Q: The target is the toxin HicA from Streptomyces.

Target sequence: MMANREVKDILKKLDRDPRFTHRRTGKGHHQVRLVETSKVVAYLPSTPSDSRTLKNCLADLKRHGFKP

Starting antibody Fv: VH: QVQLVQSGAEVKKPGASVKVSCKASGYNSLKSLMNWMRQAPGQGLEWMGWISYFSYRKTYADKFQGRVTFTLDTSISTAYMELSRLRSDDTAVYYCARLDLYNGGSRMYWGQGTLVTVSS VL: DVVMTQSPLSLPVTLGQPASISCRSSQSLQDDDGDNYLHWYLQKPGQSPQLLIYLASNRASGVPDRFSGSGSGTDFTLKISRVEAEDVGVYYCMQDLNSRYTFGQGTKLEIK

Predicted structure:
């Protein structure tokens, strides 16, 4: 429940960030790509199993300038 | 509600340069890239490259490298494409286009096009 | 850059009949998640190109359901189940997997 809200908040911030795009994959993850390179930089699970997984995803995003 | 409005048609002689402007207006949810395309009469669409509003980085298609320059004037929400050393086969309609990647769609918003005619 | 090859380049069709357009890419357009970064545009006479199909098979908003897209990897097809007069124009496939866009040559659809 709280993990799902954290993912939704990250997605909303990504929507407003011109550097990133995201979409839901057929596997149910949220693929995040850099607009300028089309490279995938993170996969956000729809329902993270633990906070460690979400922290790793945020670290990947932060490496590319994302500010949570 | 987003509109891209381009400068008017131009007639140029071989060897000259042309600078096409593209002004964005309306509420903006678009991502950072402004793309430029062209279409010669009876021919297909060609991608010329893009410029990023975020990083000011530019990427040019190989065919146009060395002849095309993209610039931005963010104070008036306007992108520019300049093509130099014009030849008759540069006669085309030139388009600007911005991406809308909302919900994973690959939709672009296109300008109305600018006809550039190169004739002696 | 990825080369996109369309066939046919000219497609005369009788009103009310089906039409089919093929697009082949020199490299796979499929990402690790199985989605294909192949899009179809229609440029009606005197207009800018308009999106019809995105990610190989998804209709853009407002596009009639007589349009459908299929295919994966390097081979893609656009189908029109019943051609109408308003469908006249040039159809392009386009890929954007690497932020370097390439278009097919275009297929000019005309009513016989």
């Amino acid at each position: 429940m709280m993990a799902n809200r954290e993912v939704k908040d990250i997605l909303k911030k990504l929507d407003r960030d011109p550097r990133f795009t995201h979409r839901r994959t057929g596997k149910g993850h949220h693929q995040v790509r850099l607009v300028e390179t089309s490279k995938v930089v993170a996969y956000l699970p729809s329902t993270p199993s633990d906070s460690r997984t979400l922290k790793n995803c945020l670290a990947d995003l932060k490496r590319h300038g994302f500010k949570p | 509600q987003v509109q891209l409005v381009q400068s008017g048609a131009e007639v140029k002689k071989p060897g000259a340069s042309v600078k096409v402007s593209c002004k964005a207006s309306g509420y903006n949810s678009l991502k950072s890239l402004m793309n430029w395309m062209r279409q010669a009469p009876g021919q297909g669409l060609e991608w010329m490259g893009w410029i990023s509003y975020f990083s000011y980085r530019k990427t040019y298609a190989d065919k146009f490298q060395g002849r095309v320059t993209f610039t931005l004037d963010t104070s008036i929400s306007t992108a520019y494409m300049e093509l130099s050393r014009l030849r008759s086969d540069d006669t085309a309609v030139y388009y600007c286009a911005r991406l809308d990647l909302y919900n994973g769609g690959s939709r672009m918003y296109w300008g109305q096009g600018t006809l550039v005619t190169v004739s002696s | 850059d990825v080369v996109m090859t369309q066939s046919p380049l000219s497609l005369p069709v009788t009103l009310g009949q089906p039409a089919s357009i093929s697009c082949r890419s020199s490299q796979s357009l499929q990402d690790d998640d199985g989605d294909n970064y192949l899009h179809w545009y229609l440029q009606k006479p005197g207009q800018s190109p308009q999106l019809l199909i995105y990610l190989a098979s998804n209709r853009a908003s407002g596009v009639p359901d007589r349009f459908s897209g299929s295919g994966s990897g390097t081979d893609f097809t656009l189908k029109i189940s019943r051609v109408e007069a308003e469908d006249v124009g040039v159809y392009y496939c386009m890929q954007d997997l690497n932020s370097r866009y390439t278009f097919g040559q275009g297929t000019k659809l005309e009513i016989k």

A: All structures and binding changes here are computed, not measured.

Q: Numbering each chain sequentially, with H: for heavy, L: for light and no prefix for the target, do H:L33Y and H:L101H make a better or a worse binder?

A: A worse one, by prediction. H:Y33 adds a hydrogen bond to the V35 backbone and H:H101 still rests against T21, but H:S52 loses its bond to E36 and L:S99 its bond to the S38 backbone. Those losses may outweigh the gain.

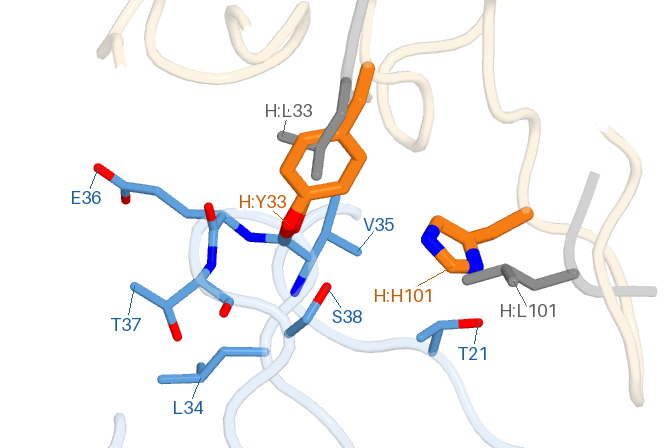
H:L33Y and H:L101H near T21, V35 and E36, with old side chains gray, new ones orange and target residues blue. Only one of the repeated predictions is pictured each time, with dashes for its possible hydrogen bonds; the text follows the consensus of the predictions, so the two can differ.

Q: Do H:S32M, L:D33I and L:Y37D do anything to binding?

A: Yes, they greatly weaken predicted binding. The variant cannot be placed reliably, but the replaced residues all made hydrogen bonds: H:S32 to P18, L:D33 to Y43, and L:Y37 to R23, Q31 and R33. Disturbing that network is a plausible cause.

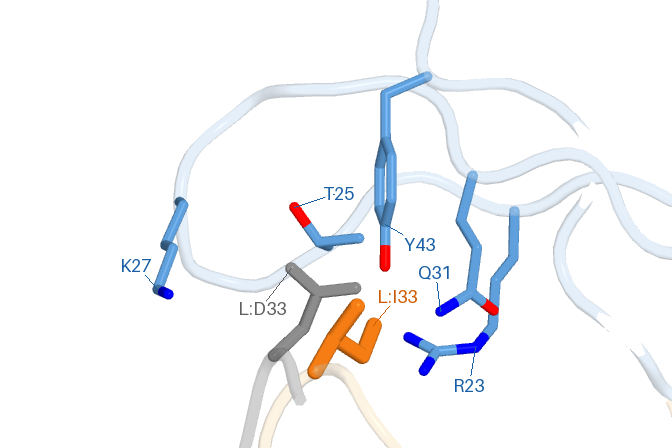
L:D33I overlaid on the earlier pose, near T25, K27 and Y43.

Q: How does binding shift, if at all, with H:S32M and H:G104E?

A: It is predicted to shift downward. Methionine gives up the bonds between H:S32 and the P18 backbone, while H:E104 finds no stable partner where glycine grazed H22 and R23. Small residues may simply fit these loop positions better.

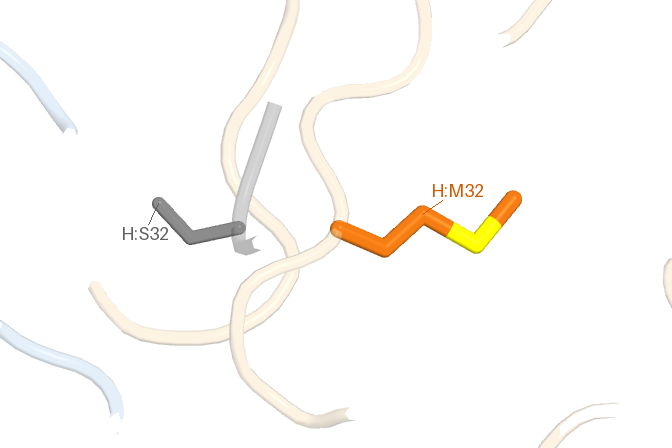
H:S32M, with no target residue close enough to draw.

Q: Is the binder improved by H:S32N, H:S55R and L:D31S?

A: It appears not; computed binding worsens, and the pose is uncertain. Charge may matter: arginine replaces a serine that bonded to E36, placing a bulky cation near H:R57, and L:D31S removes an acid that paired with R23.

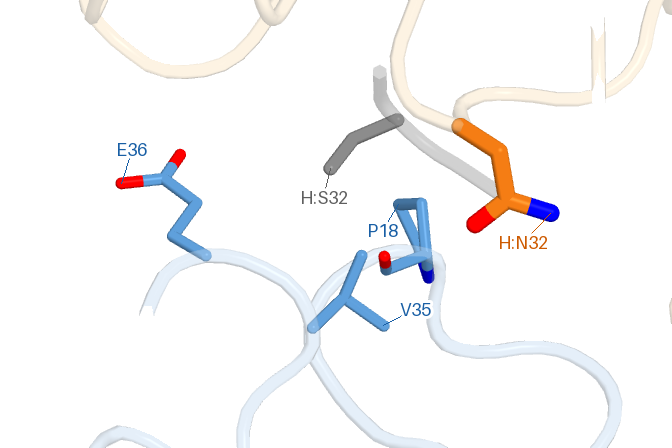
H:S32N overlaid on the earlier pose, near P18, V35 and E36.

Q: How does the variant with H:K31Y, H:W50R and L:D33R rank against the template, the best design so far?

A: Below it in predicted binding, with no dependable pose. In the template, H:K31 bonds to the backbone of L14, D15, D17 and F20, around the end of a helix. Lysine's charged amine suits exposed carbonyls in a way tyrosine probably cannot, though the other substitutions may also hurt.

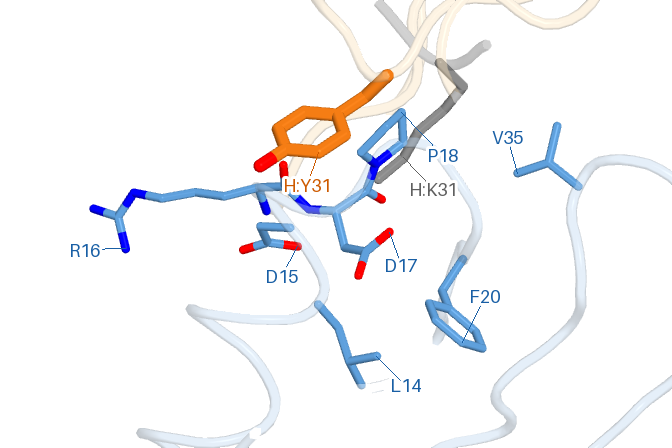
H:K31Y overlaid on the earlier pose, near L14, D15, D17 and F20.

Q: Are H:S52Y and L:N98T positive, negative or null for affinity?

A: Strongly positive, by prediction, so this variant becomes the template. H:Y52 trades serine's bond to E36 for one to the P18 backbone and lays its ring against V35 and E36. L:T98 only brushes S38, but its neighbour L:S99 gains contact with T37. Either substitution could be responsible.

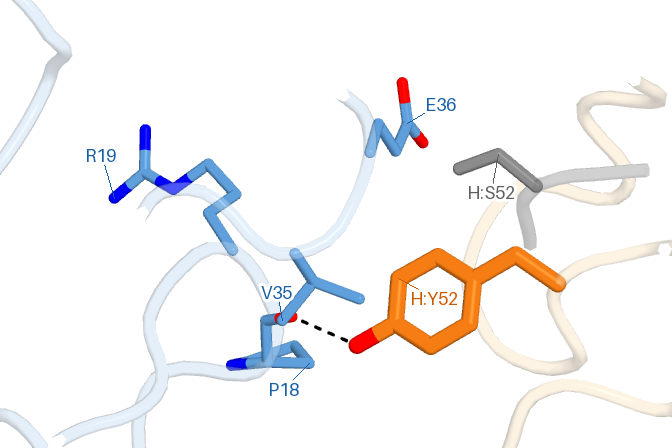
H:S52Y with P18, R19, V35 and E36.

Q: Do H:W50R and L:L97D turn that template into a better or a worse binder?

A: A much worse one is predicted, and its placement is unresolved. H:W50 had offered E36 a broad aromatic surface, which arginine may replace poorly despite its complementary charge. L:L97 bonded to R33 through its backbone, so that contact says little about aspartate's effect.

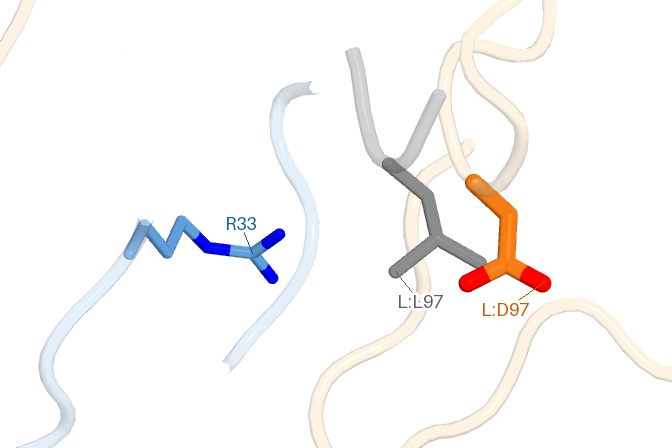
L:L97D with R33.

Q: Is there any effect from H:K31M, H:F54Y and L:L97F?

A: Yes, modelled binding falls sharply, leaving no trustworthy pose. Methionine lacks the amine with which H:K31 holds the target backbone, a likely cost. The changes at H:F54, against P18, and L:L97, beside R33, cannot be judged separately.

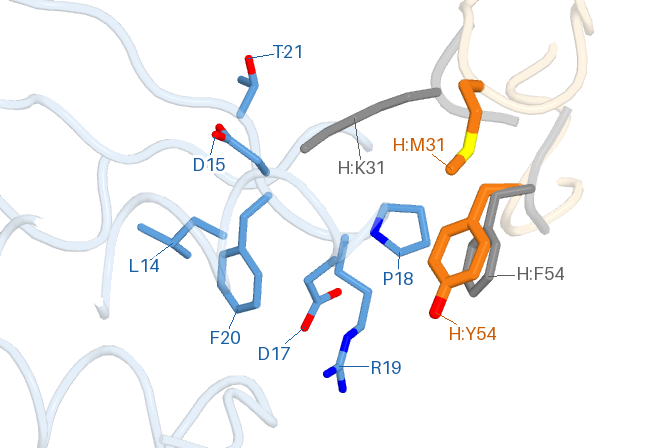
H:K31M and H:F54Y overlaid on the earlier pose, near L14, D15, P18 and F20.

Q: Which way, if any, does binding move with H:Y52S, L:D96H and L:L97S?

A: Downward, in the prediction. H:S52 recovers its bond to E36 but gives up tyrosine's contacts with P18 and V35. In CDR-L3, the backbone bond from L:L97 to R33 disappears and L:H96 merely skims S38, so a looser hold on R33 may contribute.

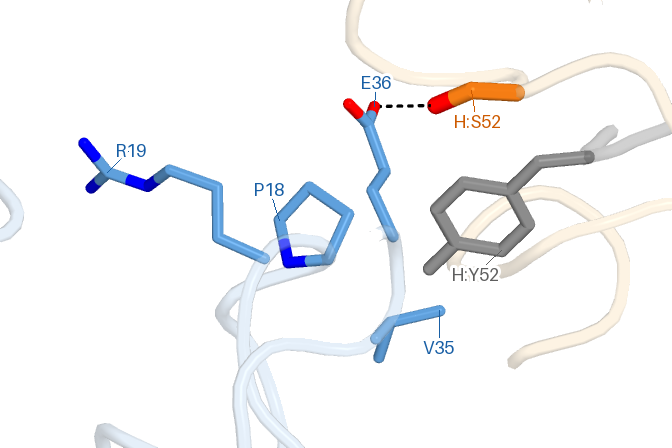
H:Y52S with P18, R19, V35 and E36.

Q: Do H:F54W and H:G104D improve the binder?

A: It appears not; predicted binding is far weaker. H:W54 keeps P18 and reaches R16, but H:D104 loses glycine's backbone bond to H22, and contacts from H:N103 to D15 and H:L33 to V35 vanish. Glycine may permit a CDR-H3 shape that aspartate resists.

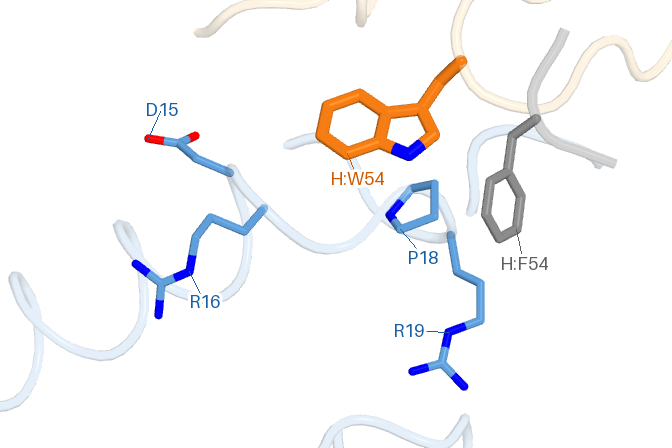
H:F54W with D15, R16, P18 and R19.

Q: Where does the variant with H:K58T and H:L101F rank against the template?

A: Above it in computed binding, and both substitutions carry forward. Leucine touched only V35, whereas the larger H:F101 spans T21 and V35. H:F54 also regains R19, although H:S55 loses its bond to E36. Neither H:K58 nor H:T58 holds the target steadily, so fuller packing by the ring is a plausible explanation, though not tested alone.

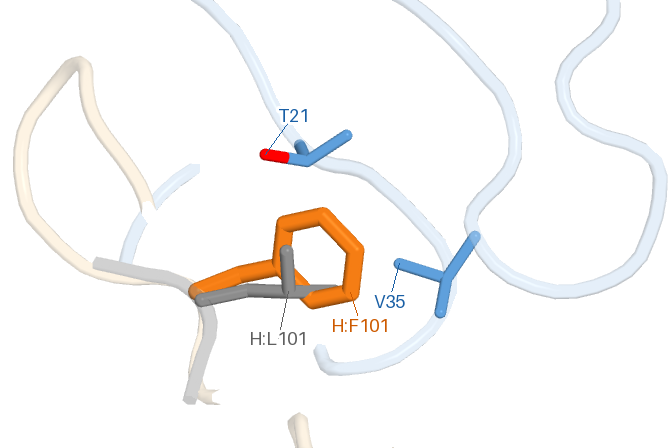
H:L101F with T21 and V35.

Q: How would you rate H:W50N, H:G105N and L:Y37Q for affinity?

A: Negative, by prediction. H:N50 loses tryptophan's contact with E36, and L:Q37 seems too short to reproduce tyrosine's bonds to R23, Q31 and R33. H:N105 stays marginal, as glycine was, while nearby H:N103 lets go of D15.

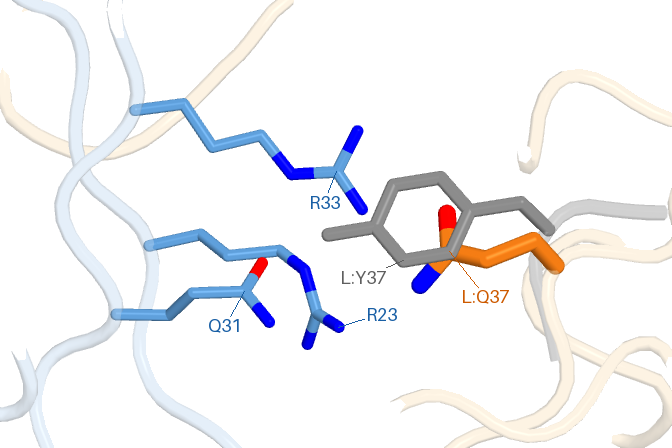
L:Y37Q with R23, Q31 and R33.

Q: Is the binder better or worse with H:Y52S, H:N103P and L:L97A?

A: Better, as modelled, making this the new template. H:S52 and H:S55 both bond to E36 again. H:P103 keeps the D15 contact and H:G104 regains its backbone bond to H22, perhaps because proline steadies the loop. L:A97 loses the backbone bond to R33, but L:D96 takes it over. H:Y52S has now appeared in both a loss and a gain, so its companions evidently matter.

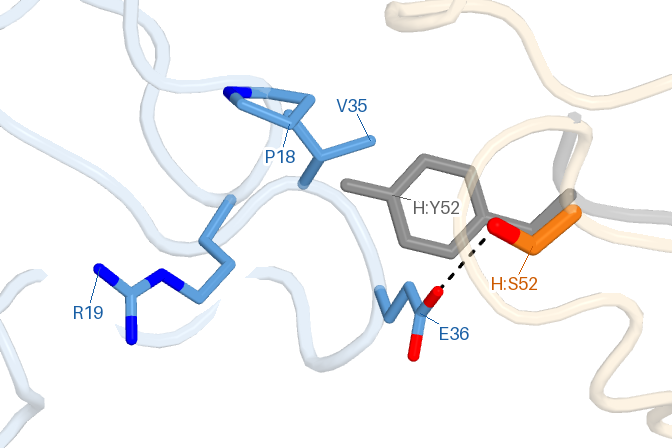
H:Y52S beside P18, R19, V35 and E36.

Q: Do L:D33K and L:Y37L change binding at all?

A: Yes, they are expected to weaken it greatly. L:D33 bonded to T25 and H29 and lay against K27; lysine, possibly repelled by K27, retains only Y43. L:L37 has no hydroxyl to bond with R23 and Q31, and the salt bridge from L:D31 to R23 also breaks.

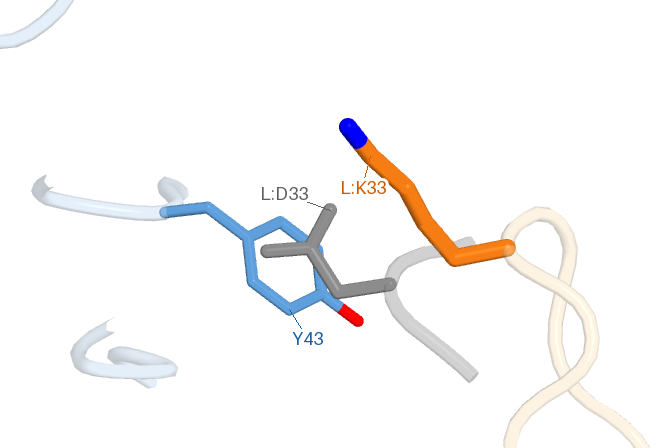
L:D33K with Y43.

Q: How does binding shift, if at all, with H:F101A and L:L55W?

A: Steeply downward in the prediction, with a pose too uncertain to read. Alanine presumably leaves a gap where H:F101 covered T21 and V35, and tryptophan may crowd R23 where L:L55 rested against it.

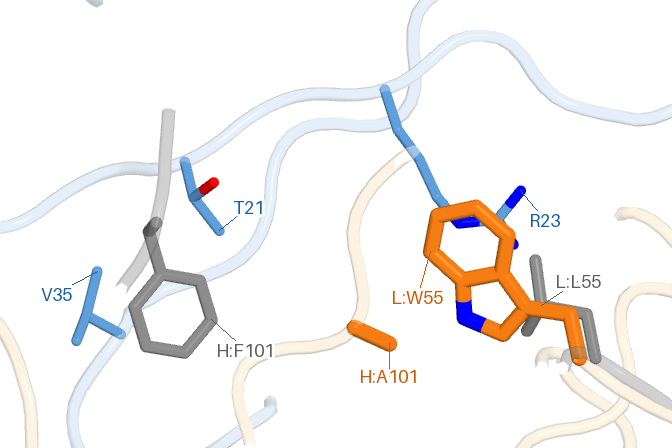
H:F101A and L:L55W overlaid on the earlier pose, near T21, R23 and V35.

Q: Which design ranks best overall?

A: The one carrying H:K58T, H:L101F, H:N103P, L:L97A and L:N98T, with H:S52 as at the start. It is predicted to bind far better than the starting design, through a confidently modelled interface.

Its sequence: VH: QVQLVQSGAEVKKPGASVKVSCKASGYNSLKSLMNWMRQAPGQGLEWMGWISYFSYRTTYADKFQGRVTFTLDTSISTAYMELSRLRSDDTAVYYCARLDFYPGGSRMYWGQGTLVTVSS VL: DVVMTQSPLSLPVTLGQPASISCRSSQSLQDDDGDNYLHWYLQKPGQSPQLLIYLASNRASGVPDRFSGSGSGTDFTLKISRVEAEDVGVYYCMQDATSRYTFGQGTKLEIK

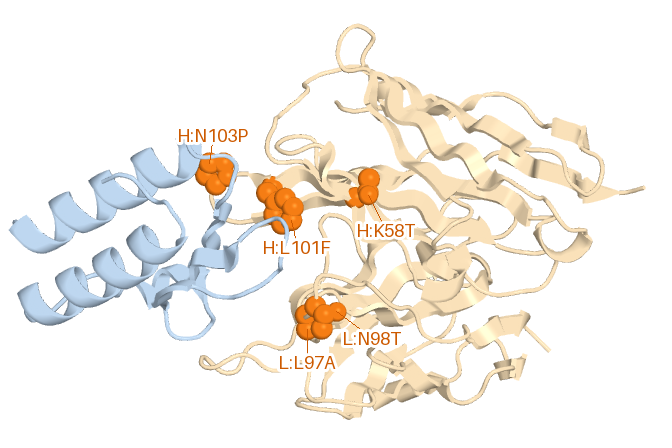
The whole final complex, with the target pale blue, the binder pale orange and side chains that differ from the start as orange spheres.

Q: What does this target want from a binder?

A: On the heavy chain, the predictions favor the amine of H:K31 for the backbone around L14 to F20, and the aromatic ring of H:F101 across T21 and V35. E36 is best served by H:W50 with the hydroxyls of H:S52 and H:S55, though H:Y52 also fits. In CDR-H3, they favor H:P103 against D15, with H:G104 bonding to the H22 backbone.

On the light chain, they favor acids and hydrogen-bonding groups facing the target's basic surface: L:D31 and L:D35 for R23, L:D33 for T25 and H29, and L:Y37 for R23 and Q31. In CDR-L3, backbone bonds from L:D96 and L:T98 hold R33 and S38, with a small L:A97 between them.

They disfavor removing or reversing the CDR-L1 charges, replacing H:K31, stripping the rings from H:W50, H:F101 or L:Y37, enlarging H:S32, and putting an acid in place of H:G104. Because every variant combines substitutions, each of these preferences is an inference.